# Designing a minibinder against ribosomal protein uL30

The target is the bacterial large ribosomal subunit protein uL30.

Target sequence: MEVAKKLKITLVRSTIGKPEDQRRTVKSLGLGKLNSWVIQKDTPDIRGKVKKLEHLLAVEEIDS

Starting binder sequence: HDVFAEIAEDLSDVIRRVRRRQRPSDQPENVRWARNSLEDLEIDLGDDPAFPDALRDLRRAVRRAAGGDRLGARRIIRALEKVRDIALRKA

Folding the sequences together gives this model.
């Protein structure tokens, strides 16, 4: 039985020097400060943003 | 995860970009990159007492460049270098 999963998404690289669309996507995930993290629902929308920004993010699946 | 080393590396990229684009027609873009960098730096470094003077200098450089300062790119570069050099010392 699968439990509804959440994602812990950590900003591991800063957005300094990155294109505006990448900076905007990071902020749309709720991230700001370097090394901070947010918990998001595991949805196709969130997965798409995370995949686009794999170079800036660390992602961890968690059970809530 | 050395925040200071990572910020210094990223600032070097912005500095390099501005150095290669110093024509008057480049200034709006340089202002945008510098303003975005300042916003992120204030978030990451605003609470660190080593940076307030350097961040103030960067804010002033951005404001002057946005207002049409002919030396805007040079002042932005020097202000970014000041922040980066402090970060390198703390890394």
């Amino acid at each position: 039985m699968e439990v509804a999963k959440k994602l812990k998404i950590t900003l591991v690289r800063s957005t300094i020097g990155k294109p505006e669309d990448q900076r905007r996507t990071v902020k749309s995930l709720g991230l700001g400060k370097l090394n901070s993290w947010v918990i998001q629902k595991d949805t196709p929308d969130i997965r798409g943003k995370v995949k686009k920004l794999e170079h800036l993010l660390a992602v961890e699946e968690i059970d809530s | 995860h050395d925040v200071f080393a990572e910020i210094a590396e990223d600032l070097s990229d912005v500095i390099r970009r501005v150095r290669r684009r110093q024509r008057p027609s480049d200034q709006p873009e340089n202002v945008r990159w510098a303003r975005n960098s300042l916003e992120d730096l204030e978030i990451d470094l605003g609470d660190d007492p080593a940076f307030p003077d350097a961040l103030r200098d960067l804010r002033r450089a951005v404001r002057r460049a946005a207002g049409g300062d002919r030396l805007g790119a040079r002042r932005i570069i020097r202000a970014l270098e000041k922040v980066r050099d402090i970060a390198l010392r703390k890394a």

All structures and outcomes here are computed rather than measured, so every effect on binding is a prediction.

## 1. Ser37Ala

Ser37Ala, in binder helix 2, is neutral in the calculation. Serine only grazes target Ile16 and Gly17, and alanine still brushes Ile16, which suggests that the hydroxyl contributes little. The starting sequence remains the current lead.

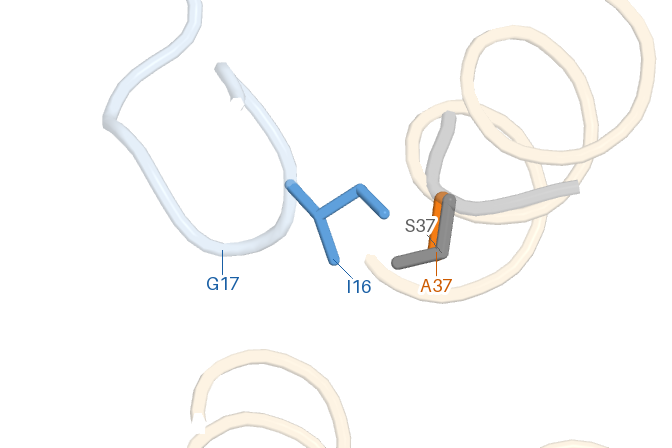
Ser37Ala beside target Ile16 and Gly17, with the old side chain in gray, the new one in orange and target residues in blue. These views use one predicted model apiece and draw its polar contacts as dashes; a bond that most other predictions lack is treated as absent in the text.

## 2. Ser37Leu and Asp44Trp

Together, the helix 2 substitutions Ser37Leu and Asp44Trp are strongly disfavored. In the lead, Ser37 lies near target Ile16, and Asp44 hydrogen-bonds to the backbone of target Leu34. The new design cannot be placed reliably on the target. Either larger side chain might crowd the interface, and both are discarded.

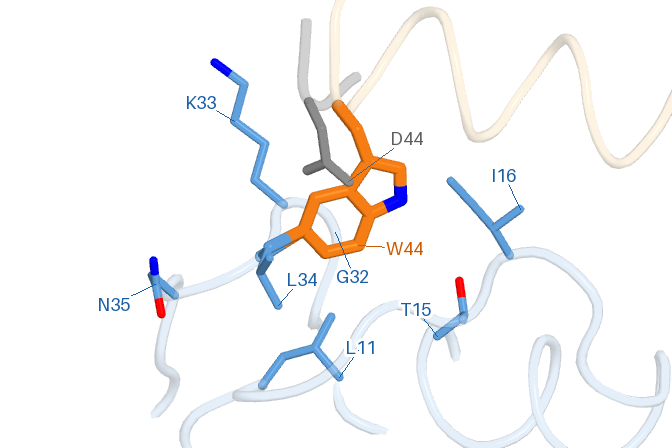
Asp44Trp with nearby target residues, including Ile16, Gly32, Lys33 and Leu34.

## 3. Glu9Met

The calculation is indifferent to Glu9Met in helix 1. Glutamate makes only marginal contact with target Arg13, and methionine has no consistent partner, so this charge appears dispensable. The lead is unchanged.

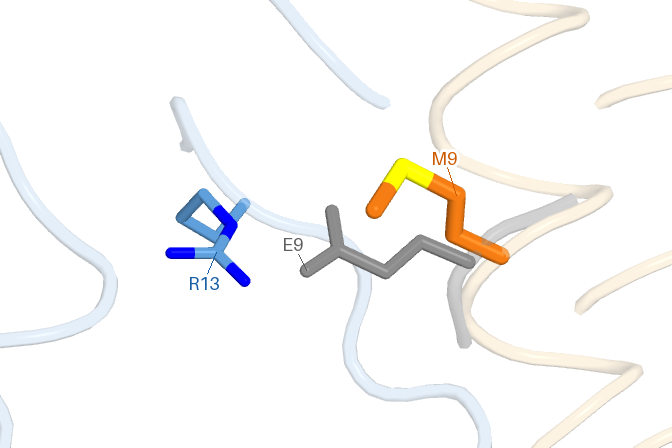
Glu9Met near target Arg13.

## 4. Arg17Met and Asp44Asn

Combining Arg17Met in helix 1 with Asp44Asn in helix 2 is favored by the calculation. Neither residue at position 17 steadily engages the target. Asn44 keeps the hydrogen bond to the backbone of target Leu34 and also rests against target Lys33. Elsewhere, binder Glu6 gains contact with Leu34, while the backbone of binder Ile43 loses its hydrogen bond to Lys33.

A neutral amide may be easier to bury against this loop than a carboxylate, but the gain cannot be assigned to either substitution. Both enter the current lead.

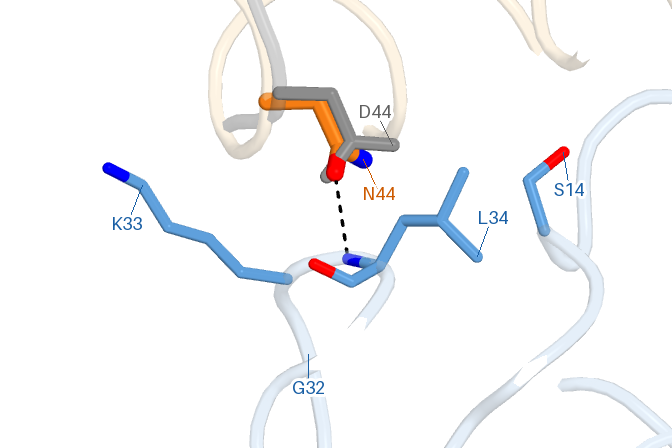
Asp44Asn with target Ser14, Gly32, Lys33 and Leu34.

## 5. Val3Thr and Met17Lys

Val3Thr and Met17Lys, both in helix 1, make no appreciable difference. Threonine preserves valine's contact with target Leu34 and adds a hydrogen bond to target Asn35. Lys17, unlike methionine, bonds to the backbone of target Gly17, and binder Asp40 gains packing against target Thr15. The new hydrogen bonds may merely replace those made with water. Neither substitution is kept.

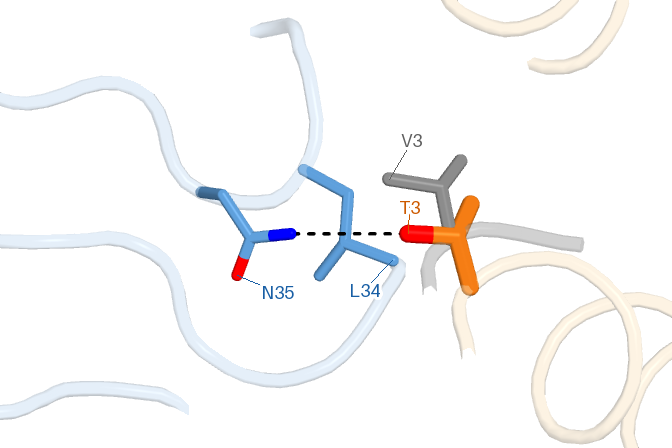
Val3Thr beside target Leu34 and Asn35.

## 6. Asn36Lys and Glu39Gln

The calculation disfavors Asn36Lys with Glu39Gln in helix 2. Asn36 hydrogen-bonds to Glu20 and Arg23 on a target helix, whereas lysine only lies against them. Gln39 reduces a salt bridge with Arg23 to a hydrogen bond. The weakened polar network probably outweighs a new bond from the backbone of binder His1 to target Asn35. The lead stands.

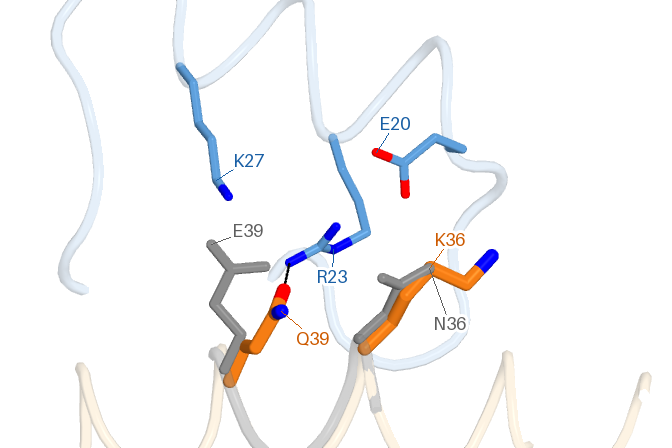
Asn36Lys and Glu39Gln with target Glu20, Arg23 and Lys27.

## 7. Glu39Ser and Asp40Asn

A design carrying Glu39Ser and Asp40Asn in helix 2 is strongly disfavored. In the lead, both acids form salt bridges with target Arg23, and Asp40 also pairs with target Lys27. No dependable bound arrangement emerges once they are neutralized. This basic patch seems to need opposing charge, although the two losses cannot be weighed separately. Both acids stay.

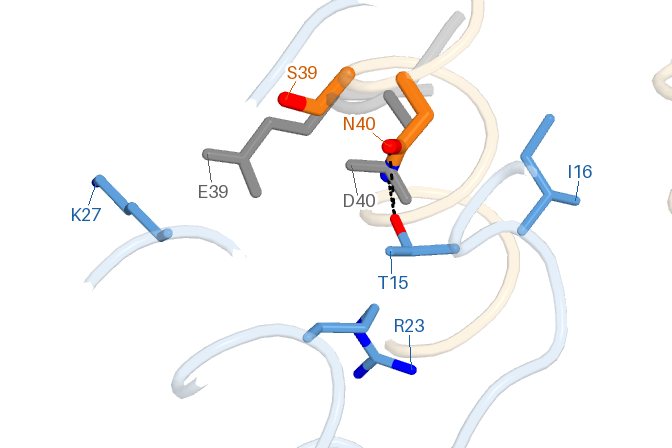
Glu39Ser and Asp40Asn with target Thr15, Ile16, Arg23 and Lys27.

## 8. Leu11Ile and Asp40Glu

Leu11Ile in helix 1, paired with Asp40Glu in helix 2, is disfavored. Ile11 gives up leucine's faint contact with target Ile16. Glu40 retains aspartate's salt bridges and its hydrogen bond to target Thr15, and adds packing against Thr15 and target Arg23. However, the backbone of binder Asn36 loses its bond to Arg23. The longer acid may disturb its neighbors, or the fault may lie at position 11. Neither is adopted.

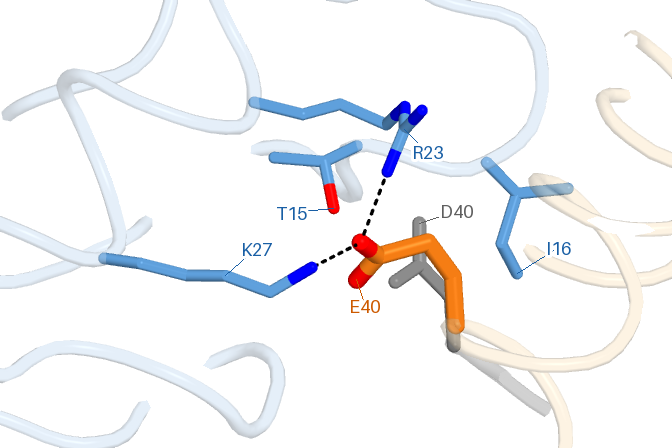
Asp40Glu among target Thr15, Ile16, Arg23 and Lys27.

## 9. Glu81Arg

Glu81Arg, a charge reversal in helix 4, leaves the prediction essentially unchanged. Neither side chain makes lasting contact with the target, which probably explains the tolerance. The lead keeps Glu81.

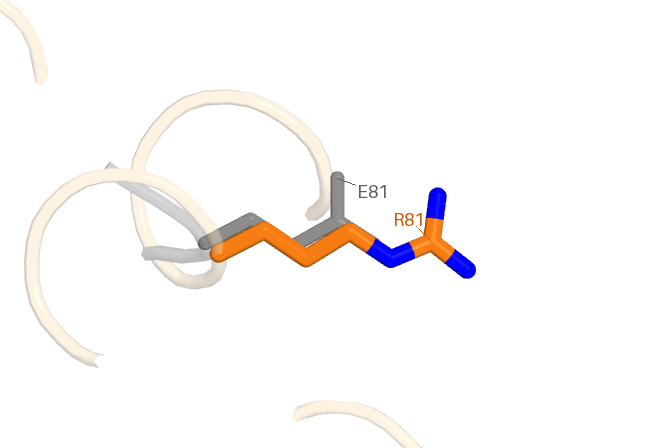
Glu81Arg, with no target residue close enough to be shown.

## 10. Asp10Ser

Asp10Ser in helix 1 is favored by the calculation. Like aspartate, serine hydrogen-bonds to target Ser14 and sits against target Ile16, but it forfeits the salt bridge to target Lys18. Meanwhile, binder Glu6 gains packing against Ser14 and a hydrogen bond to its backbone, and the backbone of binder His1 bonds to target Asn35.

A smaller side chain may let helix 1 settle against the target loop, more than repaying the lost ion pair. This design becomes the current lead.

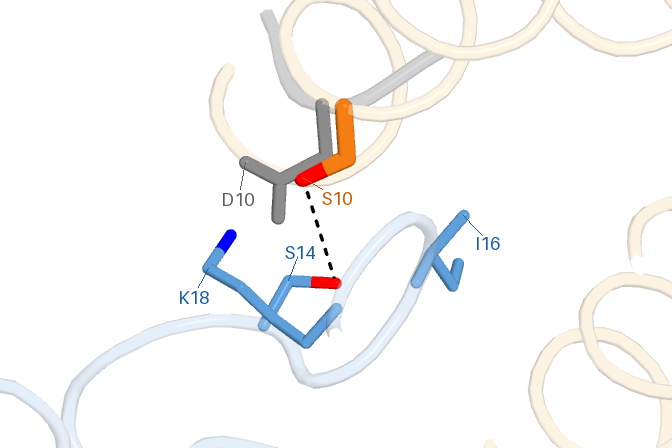
Asp10Ser with target Ser14, Ile16 and Lys18.

## 11. Asp2Asn

Asp2Asn, in the binder's N-terminal loop, is neither favored nor disfavored. Position 2 has no stable target partner in either form. The neighboring His1 loses its backbone bond to target Asn35, suggesting that this bond matters little. Asp2 is retained.

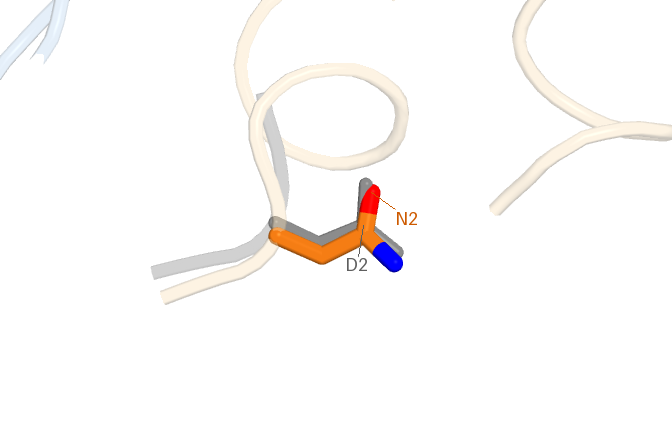
Asp2Asn, with no target residue near enough to be drawn.

## 12. Trp33Asn and Asp40Met

With Trp33Asn and Asp40Met in helix 2, the design is disfavored. Tryptophan covers target Gly17 and Lys18, a contact that asparagine does not replace. Met40 still touches target Ile16 but loses the polar links to target Thr15, Arg23 and Lys27. Binder Val14 gains contact with Ile16, while binder Asn36 loses its backbone bond to Arg23. Lost packing and lost charge could both contribute, and the lead is unchanged.

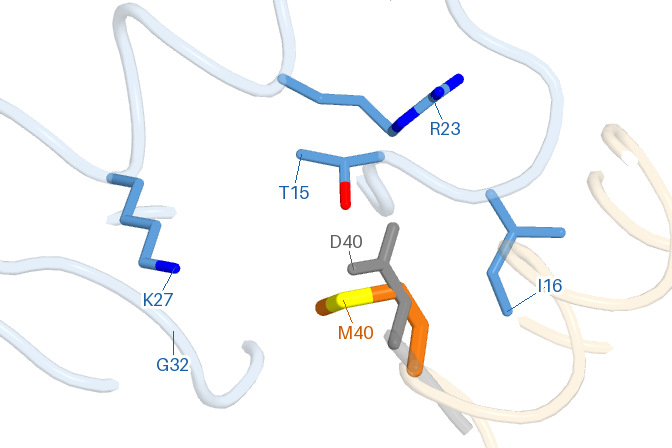
Asp40Met with target Thr15, Ile16, Arg23, Lys27 and Gly32.

## 13. Ser10Met and Ile43His

The calculation strongly disfavors Ser10Met in helix 1 together with Ile43His in helix 2. In the lead, Ser10 bonds to target Ser14, and Ile43 lies against target Gly32 and Lys33. The variant yields no trustworthy complex, so its contacts are unknown. Methionine may be too bulky, or histidine a poor substitute for an aliphatic surface. Both are dropped.

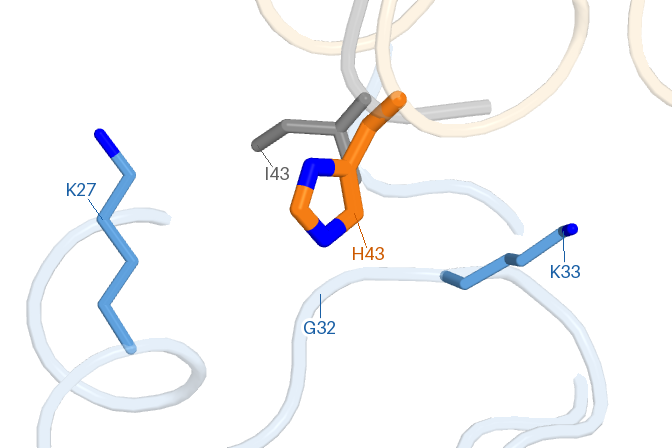
Ile43His near target Lys27, Gly32 and Lys33.

## 14. Ser10Glu

On its own, Ser10Glu in helix 1 is disfavored. Glutamate keeps serine's interactions with target Ser14 and Ile16, adding packing against Ser14 and a bond to its backbone. Binder Glu6 loses those same added contacts. Binder Asp40 gains a bond to the Ile16 backbone but loses its salt bridge with target Lys27. The longer side chain appears to make contacts at other residues' expense, and Ser10 stays.

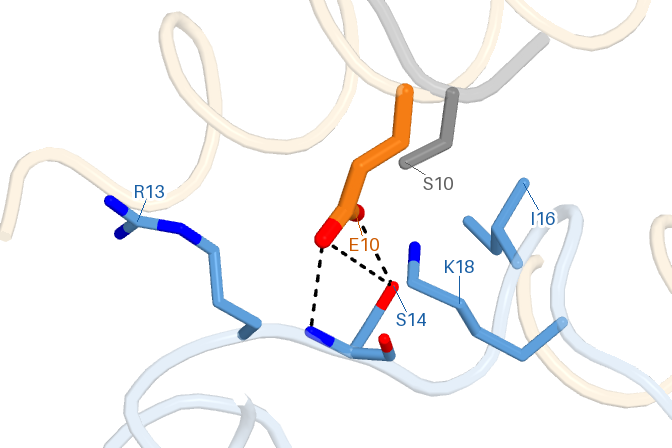
Ser10Glu with target Arg13, Ser14, Ile16 and Lys18.

## 15. Ile7Tyr and Glu39Asn

Ile7Tyr in helix 1 and Glu39Asn in helix 2 are strongly disfavored as a pair. Isoleucine touches target Ile16, and tyrosine also reaches target Ser14 and Leu34. Binder Leu11 gains contact with Ile16, and binder Asn44 bonds to the backbone of target Gly32.

However, Asn39 loses the salt bridge to target Arg23, binder Asp40 loses target Lys27, and binder Ile43 leaves Gly32. Extra packing apparently cannot offset these losses, and the ring may itself shift the helices. The lead stands.

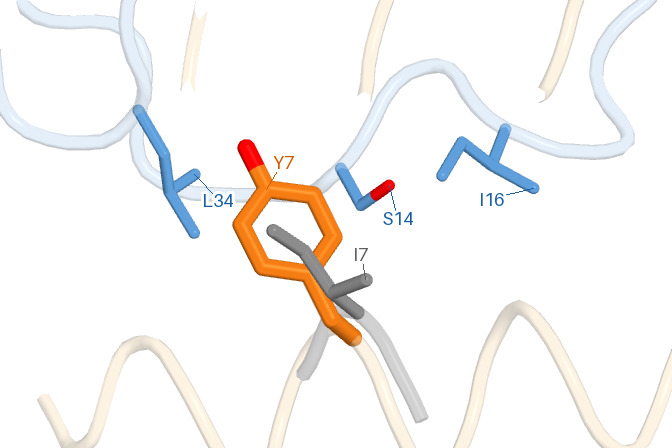
Ile7Tyr beside target Ser14, Ile16 and Leu34.

## 16. Glu29Arg and Asn44Asp

Glu29Arg and the reversion Asn44Asp, both in helix 2, come out level with the current lead. Position 29 makes no persistent target contact, and either residue at 44 bonds to the backbone of target Leu34. Binder Val14 gains contact with target Ile16 as binder Ile7 loses it. Binder Ser10 loses its bond to target Ser14, and binder Trp33 its contact with target Gly17.

These shifts do not readily explain the tie, which cautions against crediting Asn44 alone for design 4. Neither substitution is kept.

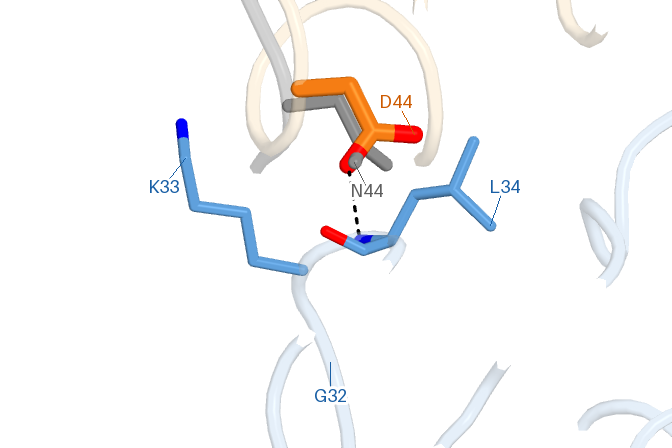
Asn44Asp with target Gly32, Lys33 and Leu34.

## 17. Val14His and Leu41Trp

Introducing Val14His in helix 1 and Leu41Trp in helix 2 is strongly disfavored by the calculation. In the lead, Leu41 rests on target Ile16, while Val14 skims Ile16 and target Gly17. With both enlarged, no convincing binding mode is found, plausibly because the rings overfill the space around Ile16. The lead is retained.

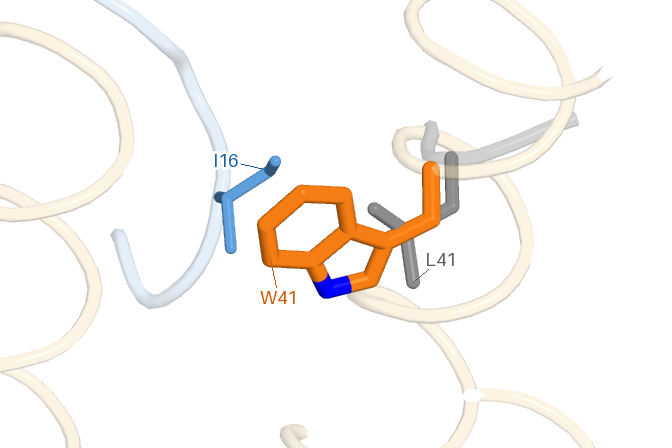
Leu41Trp beside target Ile16.

## The final design

Design 10 is the best overall, carrying Asp10Ser, Arg17Met and Asp44Asn. The calculation strongly favors it over the starting binder, and its interface is predicted with confidence.

Final binder sequence: HDVFAEIAESLSDVIRMVRRRQRPSDQPENVRWARNSLEDLEINLGDDPAFPDALRDLRRAVRRAAGGDRLGARRIIRALEKVRDIALRKA

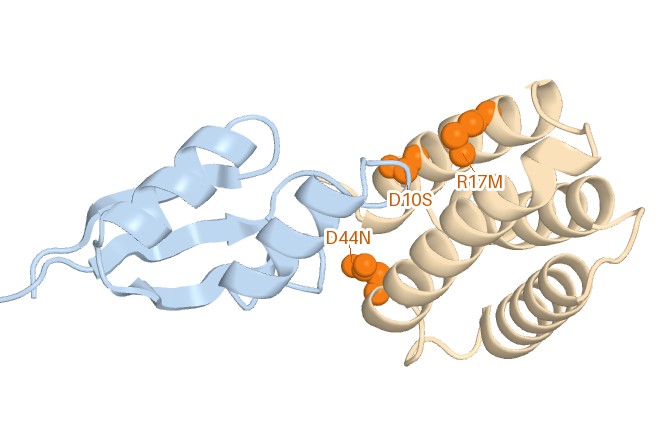
The final complex, with the target in pale blue, the binder in pale orange and the side chains that differ from the start as orange spheres.

## What this target wants from a binder

The predictions favor two binder helices meeting around target Ile16, with aliphatic Ile7 and Leu41 against it. Binder Trp33 covers target Gly17 and Lys18, while binder Val3 and Ile43 meet the target loop from Gly32 to Leu34. At binder position 10, small, polar serine is preferred to either acid, apparently leaving room for binder Glu6 to engage target Arg13 and Ser14.

Opposite the target helix, the favored arrangement is a polar network. Binder Asn36 hydrogen-bonds to target Glu20 and Arg23, and the binder acids Glu39 and Asp40 pair with Arg23, with Asp40 also reaching target Lys27 and Thr15. At binder position 44, asparagine or aspartate can supply the bond to the target Leu34 backbone.

The predictions argue against removing the acids at binder positions 39 and 40, lengthening residue 10, or placing bulkier or aromatic groups at 7, 14, 37, 41, 43 and 44. Except at position 10, these warnings rest on paired substitutions. The changes tried at binder positions 2, 9, 29 and 81, which make little or no target contact, offer no predicted gain in binding.